The target is a bacterial 6-carboxy-5,6,7,8-tetrahydropterin synthase.

Target sequence: MAPQPPDAQAPGHPVSTFDAGPSVPPVPSEPPGAGGHGHVATTRLEVVKSFRFEAAHLLPNVAESHKCRRLHGHSFAVDVHVRGPLGPVTGWVLDFADVAGAWEPVHELVDHRYLNEVPGLDNPTSEVLAVWIWDHLSPSLPGLAKVVVHETCTSAVVYERGSP

Starting minibinder sequence: RKLRRAYILVKAKMKNGEIKELEMTYDYYDDEDADEFVEDDKYNKMFLRMFEDMEGIDEDDYKEYEIYVFQ

A model of the two together, with the target as the first chain:
């Protein structure tokens, strides 16, 4: 079942502090499943966390006859997709708190901001913003799969890079 | 919920006495109160930064301002 994005980010409770970790013997020198059983194959999942921010922007390359579209603000919604294997002990791909942690510096740069003054957002179309967000998240999120920037409730830009 | 559009007007009195204005739009959902924009310092700061960039000024160039919201 795909994880559902929460409406608001909350720091995860410190679930990783429970003392359920076993005394773990050394991992065998060869990968599990060398016997060729497909039902034991590593599961890969894509998890999604959603964020919102408020911002205003000037779109300098839109015709001046579209003045209301050029000088505009609204709520932005962003979905961050991370793909990876199911953790063998935790049972999850990653802690959603780590996605929230990666987002926090981005949020501080864009929330309630005039985007055109943000470095790298001189022409802040949703397409440019999606790429910019990717570049700011990817150092902190191995497995980043997609960045989705919603322009409206019915339209969005999806940015992804090829599989590594 | 329904998407709605607010028209924002920034008016400022320059220290030299000149009045400058900027109009912009802000889209919001009908479960939000548009009057919050003028009373929320984060929104006001955002609108003023846009105004300052478009006019080529900074906060030291004007002494008072008003922000109006129309629907």
């Amino acid at each position: 079942m795909a994880p559902q994005p929460p409406d608001a980010q909350a720091p995860g409770h410190p679930v990783s502090t429970f003392d359920a970790g076993p005394s773990v013997p050394p991992v065998p020198s060869e990968p599990p499943g060398a016997g060729g059983h497909g039902h034991v194959a590593t599961t890969r999942l894509e998890v999604v966390k959603s964020f919102r921010f408020e911002a205003a922007h000037l779109l300098p390359n839109v015709a001046e006859s579209h003045k209301c579209r050029r000088l505009h603000g609204h709520s932005f919604a962003v979905d961050v997709h991370v793909r990876g294997p199911l953790g063998p002990v935790t049972g999850w791909v990653l802690d959603f708190a780590d996605v929230a942690g990666a987002w926090e510096p981005v949020h501080e740069l864009v929330d309630h901001r005039y985007l055109n003054e943000v470095p790298g957002l001189d022409n802040p179309t949703s397409e440019v913003l999606a790429v910019w967000i990717w570049d700011h998240l990817s150092p902190s999120l191995p497995g980043l799969a997609k960045v989705v920037v919603h322009e409206t409730c019915t339209s969005a830009v999806v940015y992804e890079r090829g599989s590594p | 919920r329904k998407l709605r559009r607010a028209y924002i007007l920034v008016k400022a009195k320059m220290k030299n006495g000149e009045i400058k204005e900027l109009e912009m739009t802000y889209d919001y959902y009908d479960d939000e109160d548009a009057d919050e924009f003028v009373e929320d310092d984060k929104y006001n700061k955002m609108f003023l930064r846009m105004f300052e960039d478009m006019e080529g000024i900074d906060e030291d160039d004007y002494k008072e301002y008003e922000i109006y919201v129309f629907q």

Nothing was measured in a lab: every structure and outcome described here is a computer prediction.

The first variant combined Y29T and M50A, and it came out ahead of the starting design in the prediction. Met50, on the binder's second helix, had lain against Ala56, His57, Leu71 and Tyr114 of the target. The much smaller alanine kept only Leu71 and Tyr114. On the binder's second strand, Tyr29 had only grazed the target's Cys153, and threonine made no lasting contact there. The binder also shifted, and its Thr25 and Asp27 gave up their hydrogen bonds to the target's His72. A smaller side chain at 50 may have let the helix settle more comfortably, though the two substitutions were not tested separately. Both were carried forward in the new running best.

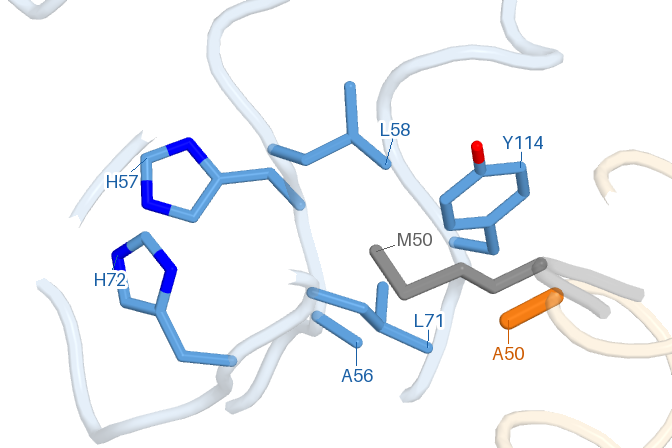
M50A is shown near Ala56, His57, Leu71 and Tyr114, with the old side chain in gray, the new one in orange and the target's residues in blue. Each close-up shows one of several predicted models, with close polar atoms joined by dashes; the discussion ignores those that don't recur across predictions.

V38I, in the binder's first helix, left predicted binding about where it was. Neither valine nor isoleucine held a steady contact with the target, so the extra carbon had no obvious partner there. The running best kept Val38.

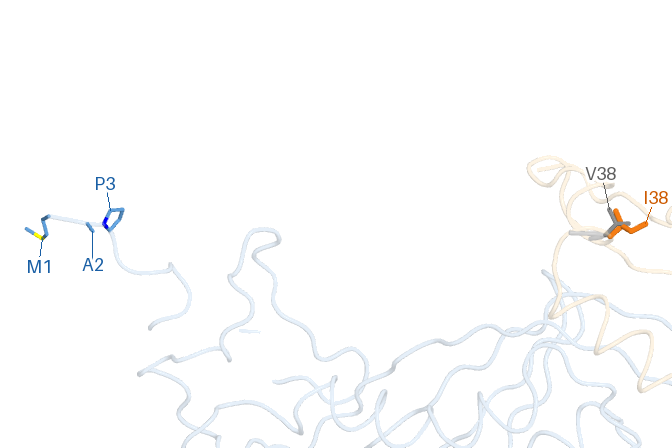
V38I is shown with the target's Met1, Ala2 and Pro3.

Together, T25Q, F37Y and D40Y were predicted to destabilize the complex severely. Binder residue 25 formed a backbone-to-backbone hydrogen bond with the target's Gly73 as either threonine or glutamine. Positions 37, in the first helix, and 40, in a loop, had no stable contact before or after. The binder moved, adding a backbone hydrogen bond from its Asp27 to the target's Ser75 but bringing its Arg1 near the target's Arg52. Two neighboring positive charges could be unfavorable, yet these contacts hardly explain so large a loss. The variant was discarded.

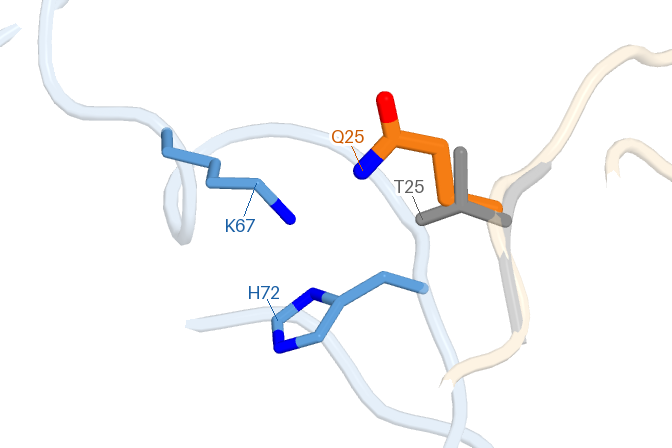
T25Q is shown beside the target's Lys67 and His72, with the old binder laid onto the new pose.

With M46G alone, the binder was far less likely to bind, by the model. Met46 had reached from the second helix to the target's Ala55, Ala56, His112 and Arg113. Glycine has no side chain to fill that space, and the model could no longer place the binder reliably. The long, flexible, nonpolar methionine probably served as an anchor, although glycine may also have weakened the helix itself. Met46 stayed.

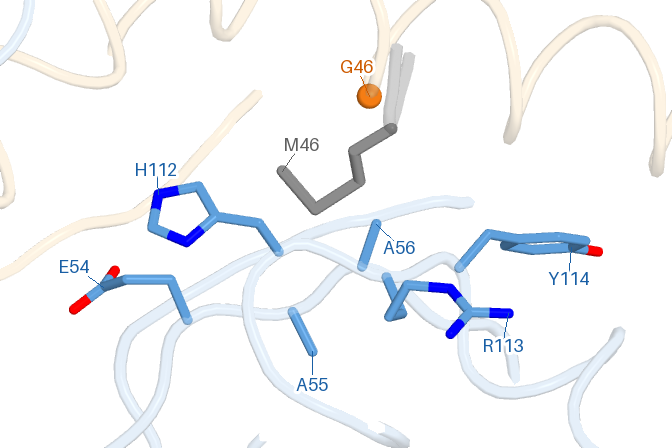
M46G is shown among the target's Ala55, Ala56, His112 and Arg113, with the variant laid onto the earlier design's pose.

D40N came out roughly level with the running best in the prediction. It removed a negative charge from a binder loop, where neither aspartate nor asparagine engaged the target consistently. The binder's placement changed without any clear benefit, and the substitution was not kept.

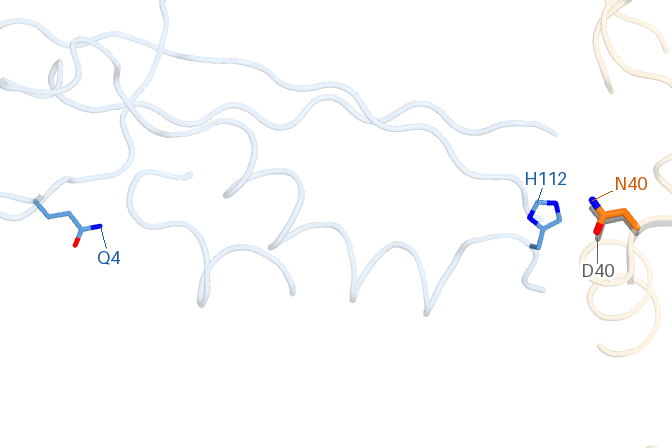
D40N is shown with the target's Gln4 and His112.

At the same position, D40H also made no appreciable difference to predicted binding. The histidine ring found no regular partner on the target either. Taken with the asparagine result, this suggested that the charge on the binder's Asp40 mattered little. The running best was unchanged.

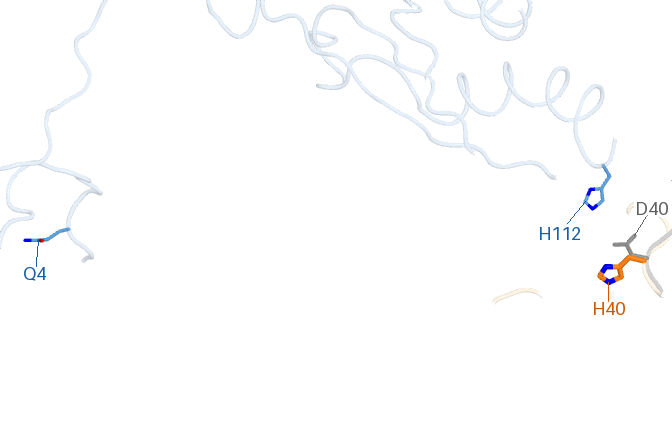
D40H is shown with Gln4 and His112 of the target.

Pairing L22K with R49N was predicted to diminish binding sharply. Leu22, on the binder's second strand, had rested against the target's Leu71. Arg49, on the second helix, had lain along the target's Glu117 and formed a salt bridge with it. The variant yielded no trustworthy binding arrangement. Lysine put a charge where two nonpolar side chains had met, while asparagine lacked both the reach and the charge of arginine. Either could have been responsible, and neither was retained.

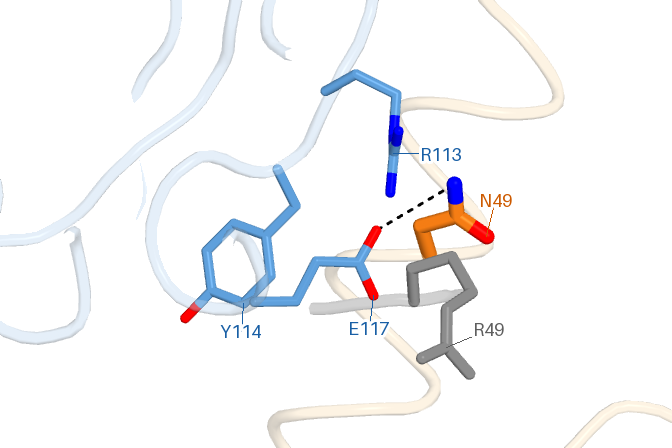
R49N is shown near the target's Arg113, Tyr114 and Glu117.

The single substitution A50E fell far behind the running best in the prediction. The binder's Ala50 had sat against the target's Leu71 and Tyr114, and with glutamate the model found no convincing way to dock the binder. A likely reason is that a larger, charged side chain was forced into a snug, largely nonpolar spot, where it would lose water without gaining a charged partner. Alanine remained.

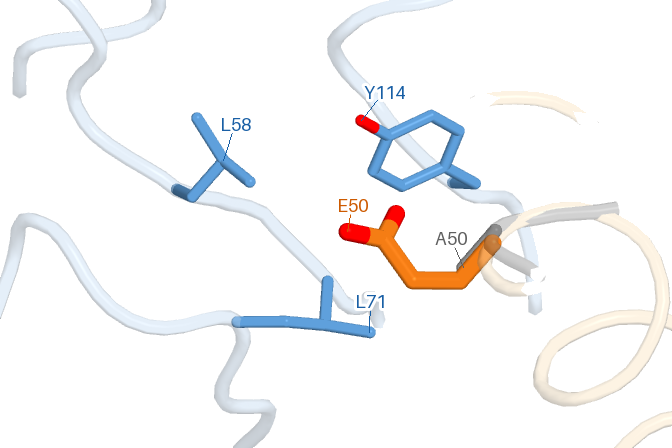
A50E is shown with the target's Leu58, Leu71 and Tyr114, with the variant laid onto the earlier design's pose.

A variant carrying R5M, K11R and T29Y was more likely to bind, by the model. Positions 5 and 11 lie on the binder's first strand and position 29 on its second, and none held a steady target contact before or after. The binder shifted, and the only addition was the approach of its Arg1 to the target's like-charged Arg52, so the contacts do not explain the gain. All three substitutions entered the running best. Because this restored the original Tyr29, threonine was evidently not required there, which pointed toward M50A as the useful part of the first variant without proving it.

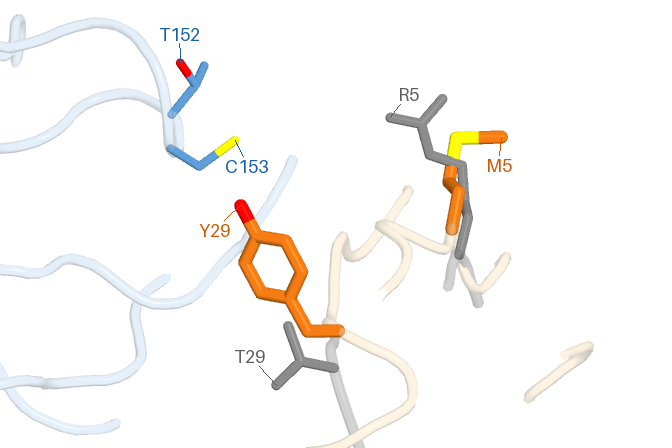
T29Y and R5M are shown with the target's Thr152 and Cys153.

Combining D27S, M46S and R49Y was predicted to destabilize the complex greatly. The binder's Asp27 had paired through its backbone with the target's Gly73, Met46 had covered the patch around the target's Ala55 and His112, and Arg49 had formed the salt bridge to the target's Glu117. No dependable model of the complex remained. Replacing methionine with a small polar serine echoed M46G, and tyrosine could not supply arginine's positive charge, but the loss cannot be assigned to one substitution. None was carried forward.

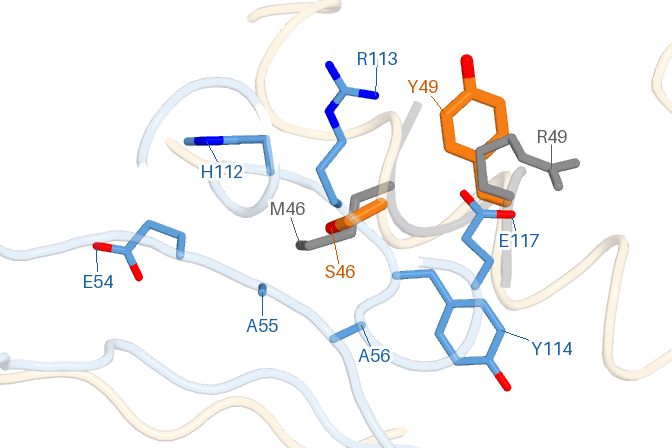
M46S and R49Y are shown with the target's Ala55, Ala56, His112, Arg113 and Glu117.

E32W, K42M and Y43A together came out behind in the prediction. Tyr43, on the binder's second helix, had hydrogen bonded to the target's Glu54 and pressed against both Glu54 and His112, whereas alanine only brushed His112. Methionine at 42 leaned on His112 as lysine had. Tryptophan at 32, a loop position previously without stable contact, just reached Glu54. Elsewhere, the binder's Leu3 met the target's Thr152 and Cys153, and its Tyr26 gained a hydrogen bond to the backbone of the target's Ala55. Losing the ring and hydroxyl of Tyr43 is the most plausible cost, though it was not isolated. The running best stood.

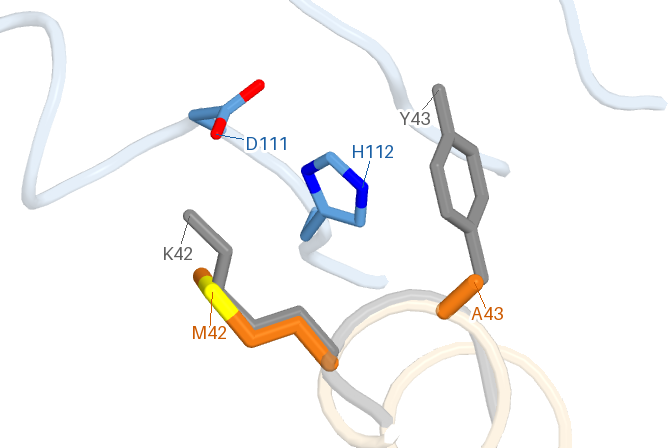
K42M and Y43A are shown by the target's Asp111 and His112, with the old binder laid onto the new pose.

The model rated a variant with Y26F, R49A and A50G less likely to bind. Phenylalanine at binder strand position 26 still lay against the target's Gly73 and His74 and also touched Glu54, but it lacked tyrosine's hydrogen bonds to Glu54 and the His74 backbone. Ala49 contacted the target's Tyr114 in place of the salt bridge to Glu117, and Gly50 scarcely reached Leu71 and Tyr114. The binder's Met54 also left the target's Leu71, while its Asp27 and Tyr29 picked up contacts with the target's Ser75. Each substitution removed something plausibly useful, so the blame may be shared. All three were dropped.

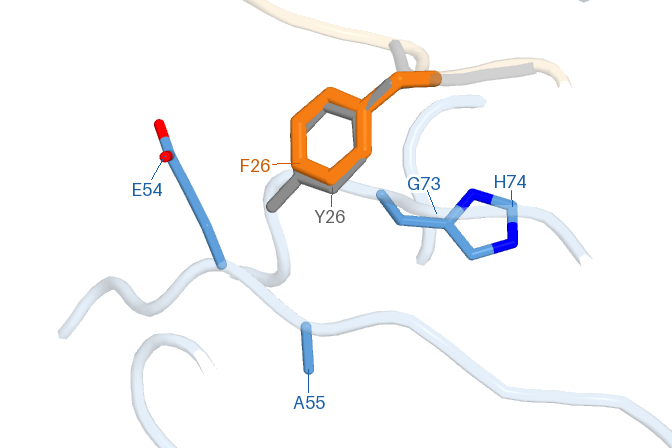
Y26F is shown with the target's Glu54, Ala55, Gly73 and His74, with the old binder laid onto the new pose.

A steep fall in binding was predicted for L22Y, D27Q and M46V together. The binder's Tyr22 kept the contact with the target's Leu71, and Gln27 kept the backbone bond to Gly73 while adding one to Ser75. Val46, however, reached only the target's Arg113 and Tyr114, losing Ala55, Ala56 and His112. The second helix lost further contacts, from Lys42 to His112, Tyr43 to Glu54 and Met54 to Leu71. New links from the binder's Tyr29 to the target's Ser75, and a salt bridge from its Asp31 to the target's Arg52, apparently did not compensate. Short, branched valine seems a poor stand-in for methionine, consistent with the other changes at 46, although it was not tested alone. The variant was set aside.

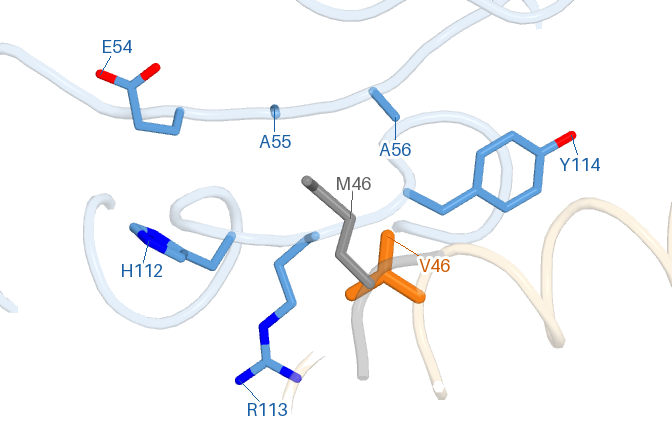
M46V is shown with the target's Ala55, Ala56, His112, Arg113 and Tyr114.

A34P neither stabilized nor destabilized the predicted complex to any clear degree. This position in the binder's first helix had no persistent target contact with either residue. Proline often disrupts helices, but here it was tolerated, even though the binder's Met54 lost touch with the target's Leu71. The running best retained alanine.

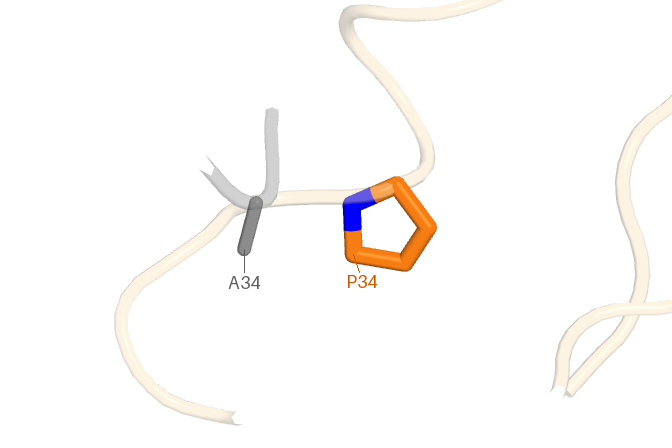
A34P is shown with the old binder laid onto the new pose and no target residue close enough to draw.

With A50L, the design came out far behind in the prediction. Leucine kept the contact with the target's Tyr114 but met Ala56 and Arg113 instead of Leu71. The binder's Asp53 lost its hydrogen bond to Tyr114, and its Met54 left the target's Leu58. Like charges also drew together: binder Arg49 with target Arg113, and binder Asp53 with target Glu117. The branched leucine probably pushed the helix out of position, whereas the starting methionine, though also large, was flexible enough to be accommodated. Being nonpolar was not sufficient here, and Ala50 was kept.

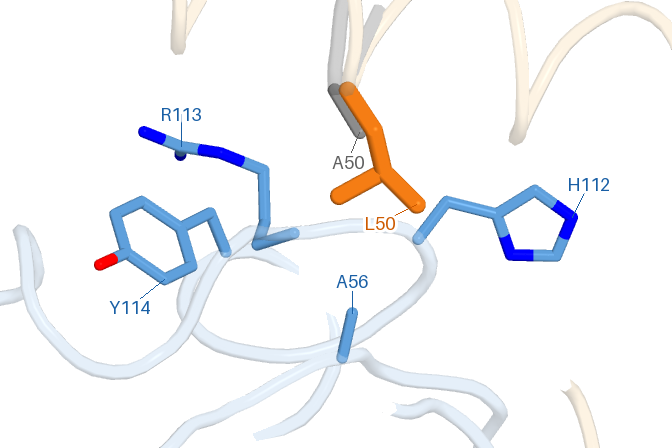
A50L is shown with the target's Ala56, His112, Arg113 and Tyr114, with the old binder laid onto the new pose.

V69L, on the binder's third strand, was predicted to boost binding. Neither valine nor leucine had a steady contact with the target. The one change at the interface was that the binder's Arg1 no longer sat near the target's Arg52, but an earlier gain had come with the opposite change, so this is a weak explanation. Leucine may have acted indirectly through the binder's own packing. This variant became the running best.

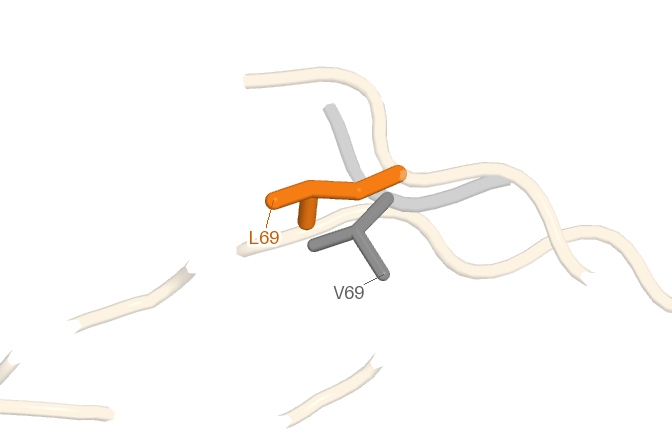
V69L is shown with no target residue near enough to be drawn.

The best design overall carried R5M, K11R, M50A and V69L, and it came out far ahead of the start, with a confidently predicted interface.

Final sequence: RKLRMAYILVRAKMKNGEIKELEMTYDYYDDEDADEFVEDDKYNKMFLRAFEDMEGIDEDDYKEYEIYLFQ

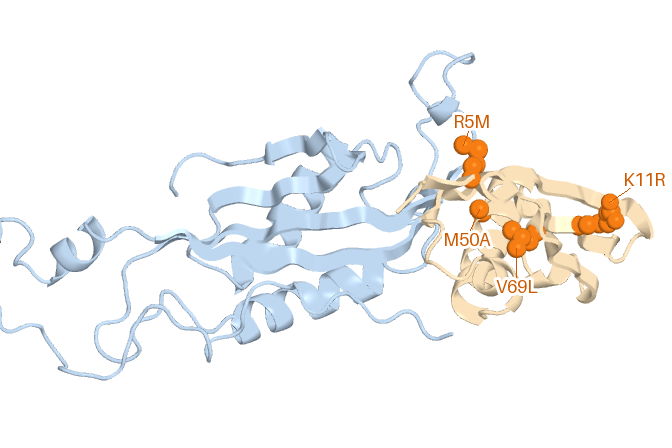
The whole final complex is shown with the target in pale blue, the binder in pale orange and the side chains that differ from the start as orange spheres.

For this target, the predictions favor a binder that presents a strand and a helix side by side. On the strand, the backbones of residues 25 and 27 paired with the target's Gly73, and nonpolar Leu22 and Met24 covered the target's Leu71. Tyrosine suited position 26, where its ring lay on the target's Gly73 and His74 and its hydroxyl could bond to Glu54.

On the helix, the clearest preferences were a long, flexible methionine at 46, against the target's Ala55, Ala56, His112 and Arg113, and a small alanine at 50, against Leu71 and Tyr114. Around these, the models kept Lys42 on the target's His112, aromatic Tyr43 on Glu54 and His112, Arg49 beside Glu117, Asp53 hydrogen bonded to Tyr114, and nonpolar Met54 on Leu58 and Leu71. Support for these neighbors is less direct, since they were changed only in combinations or not at all.

The predictions argue against shortening the side chain at 46 or placing a charged or bulky branched one at 50. More tentatively, they disfavor stripping Tyr26, Tyr43 or Arg49 of their polar groups. Single substitutions at 34, 38 and 40 offered little, while some changes without target contact, such as V69L, did improve predicted binding and are worth exploring once the strand and helix fit.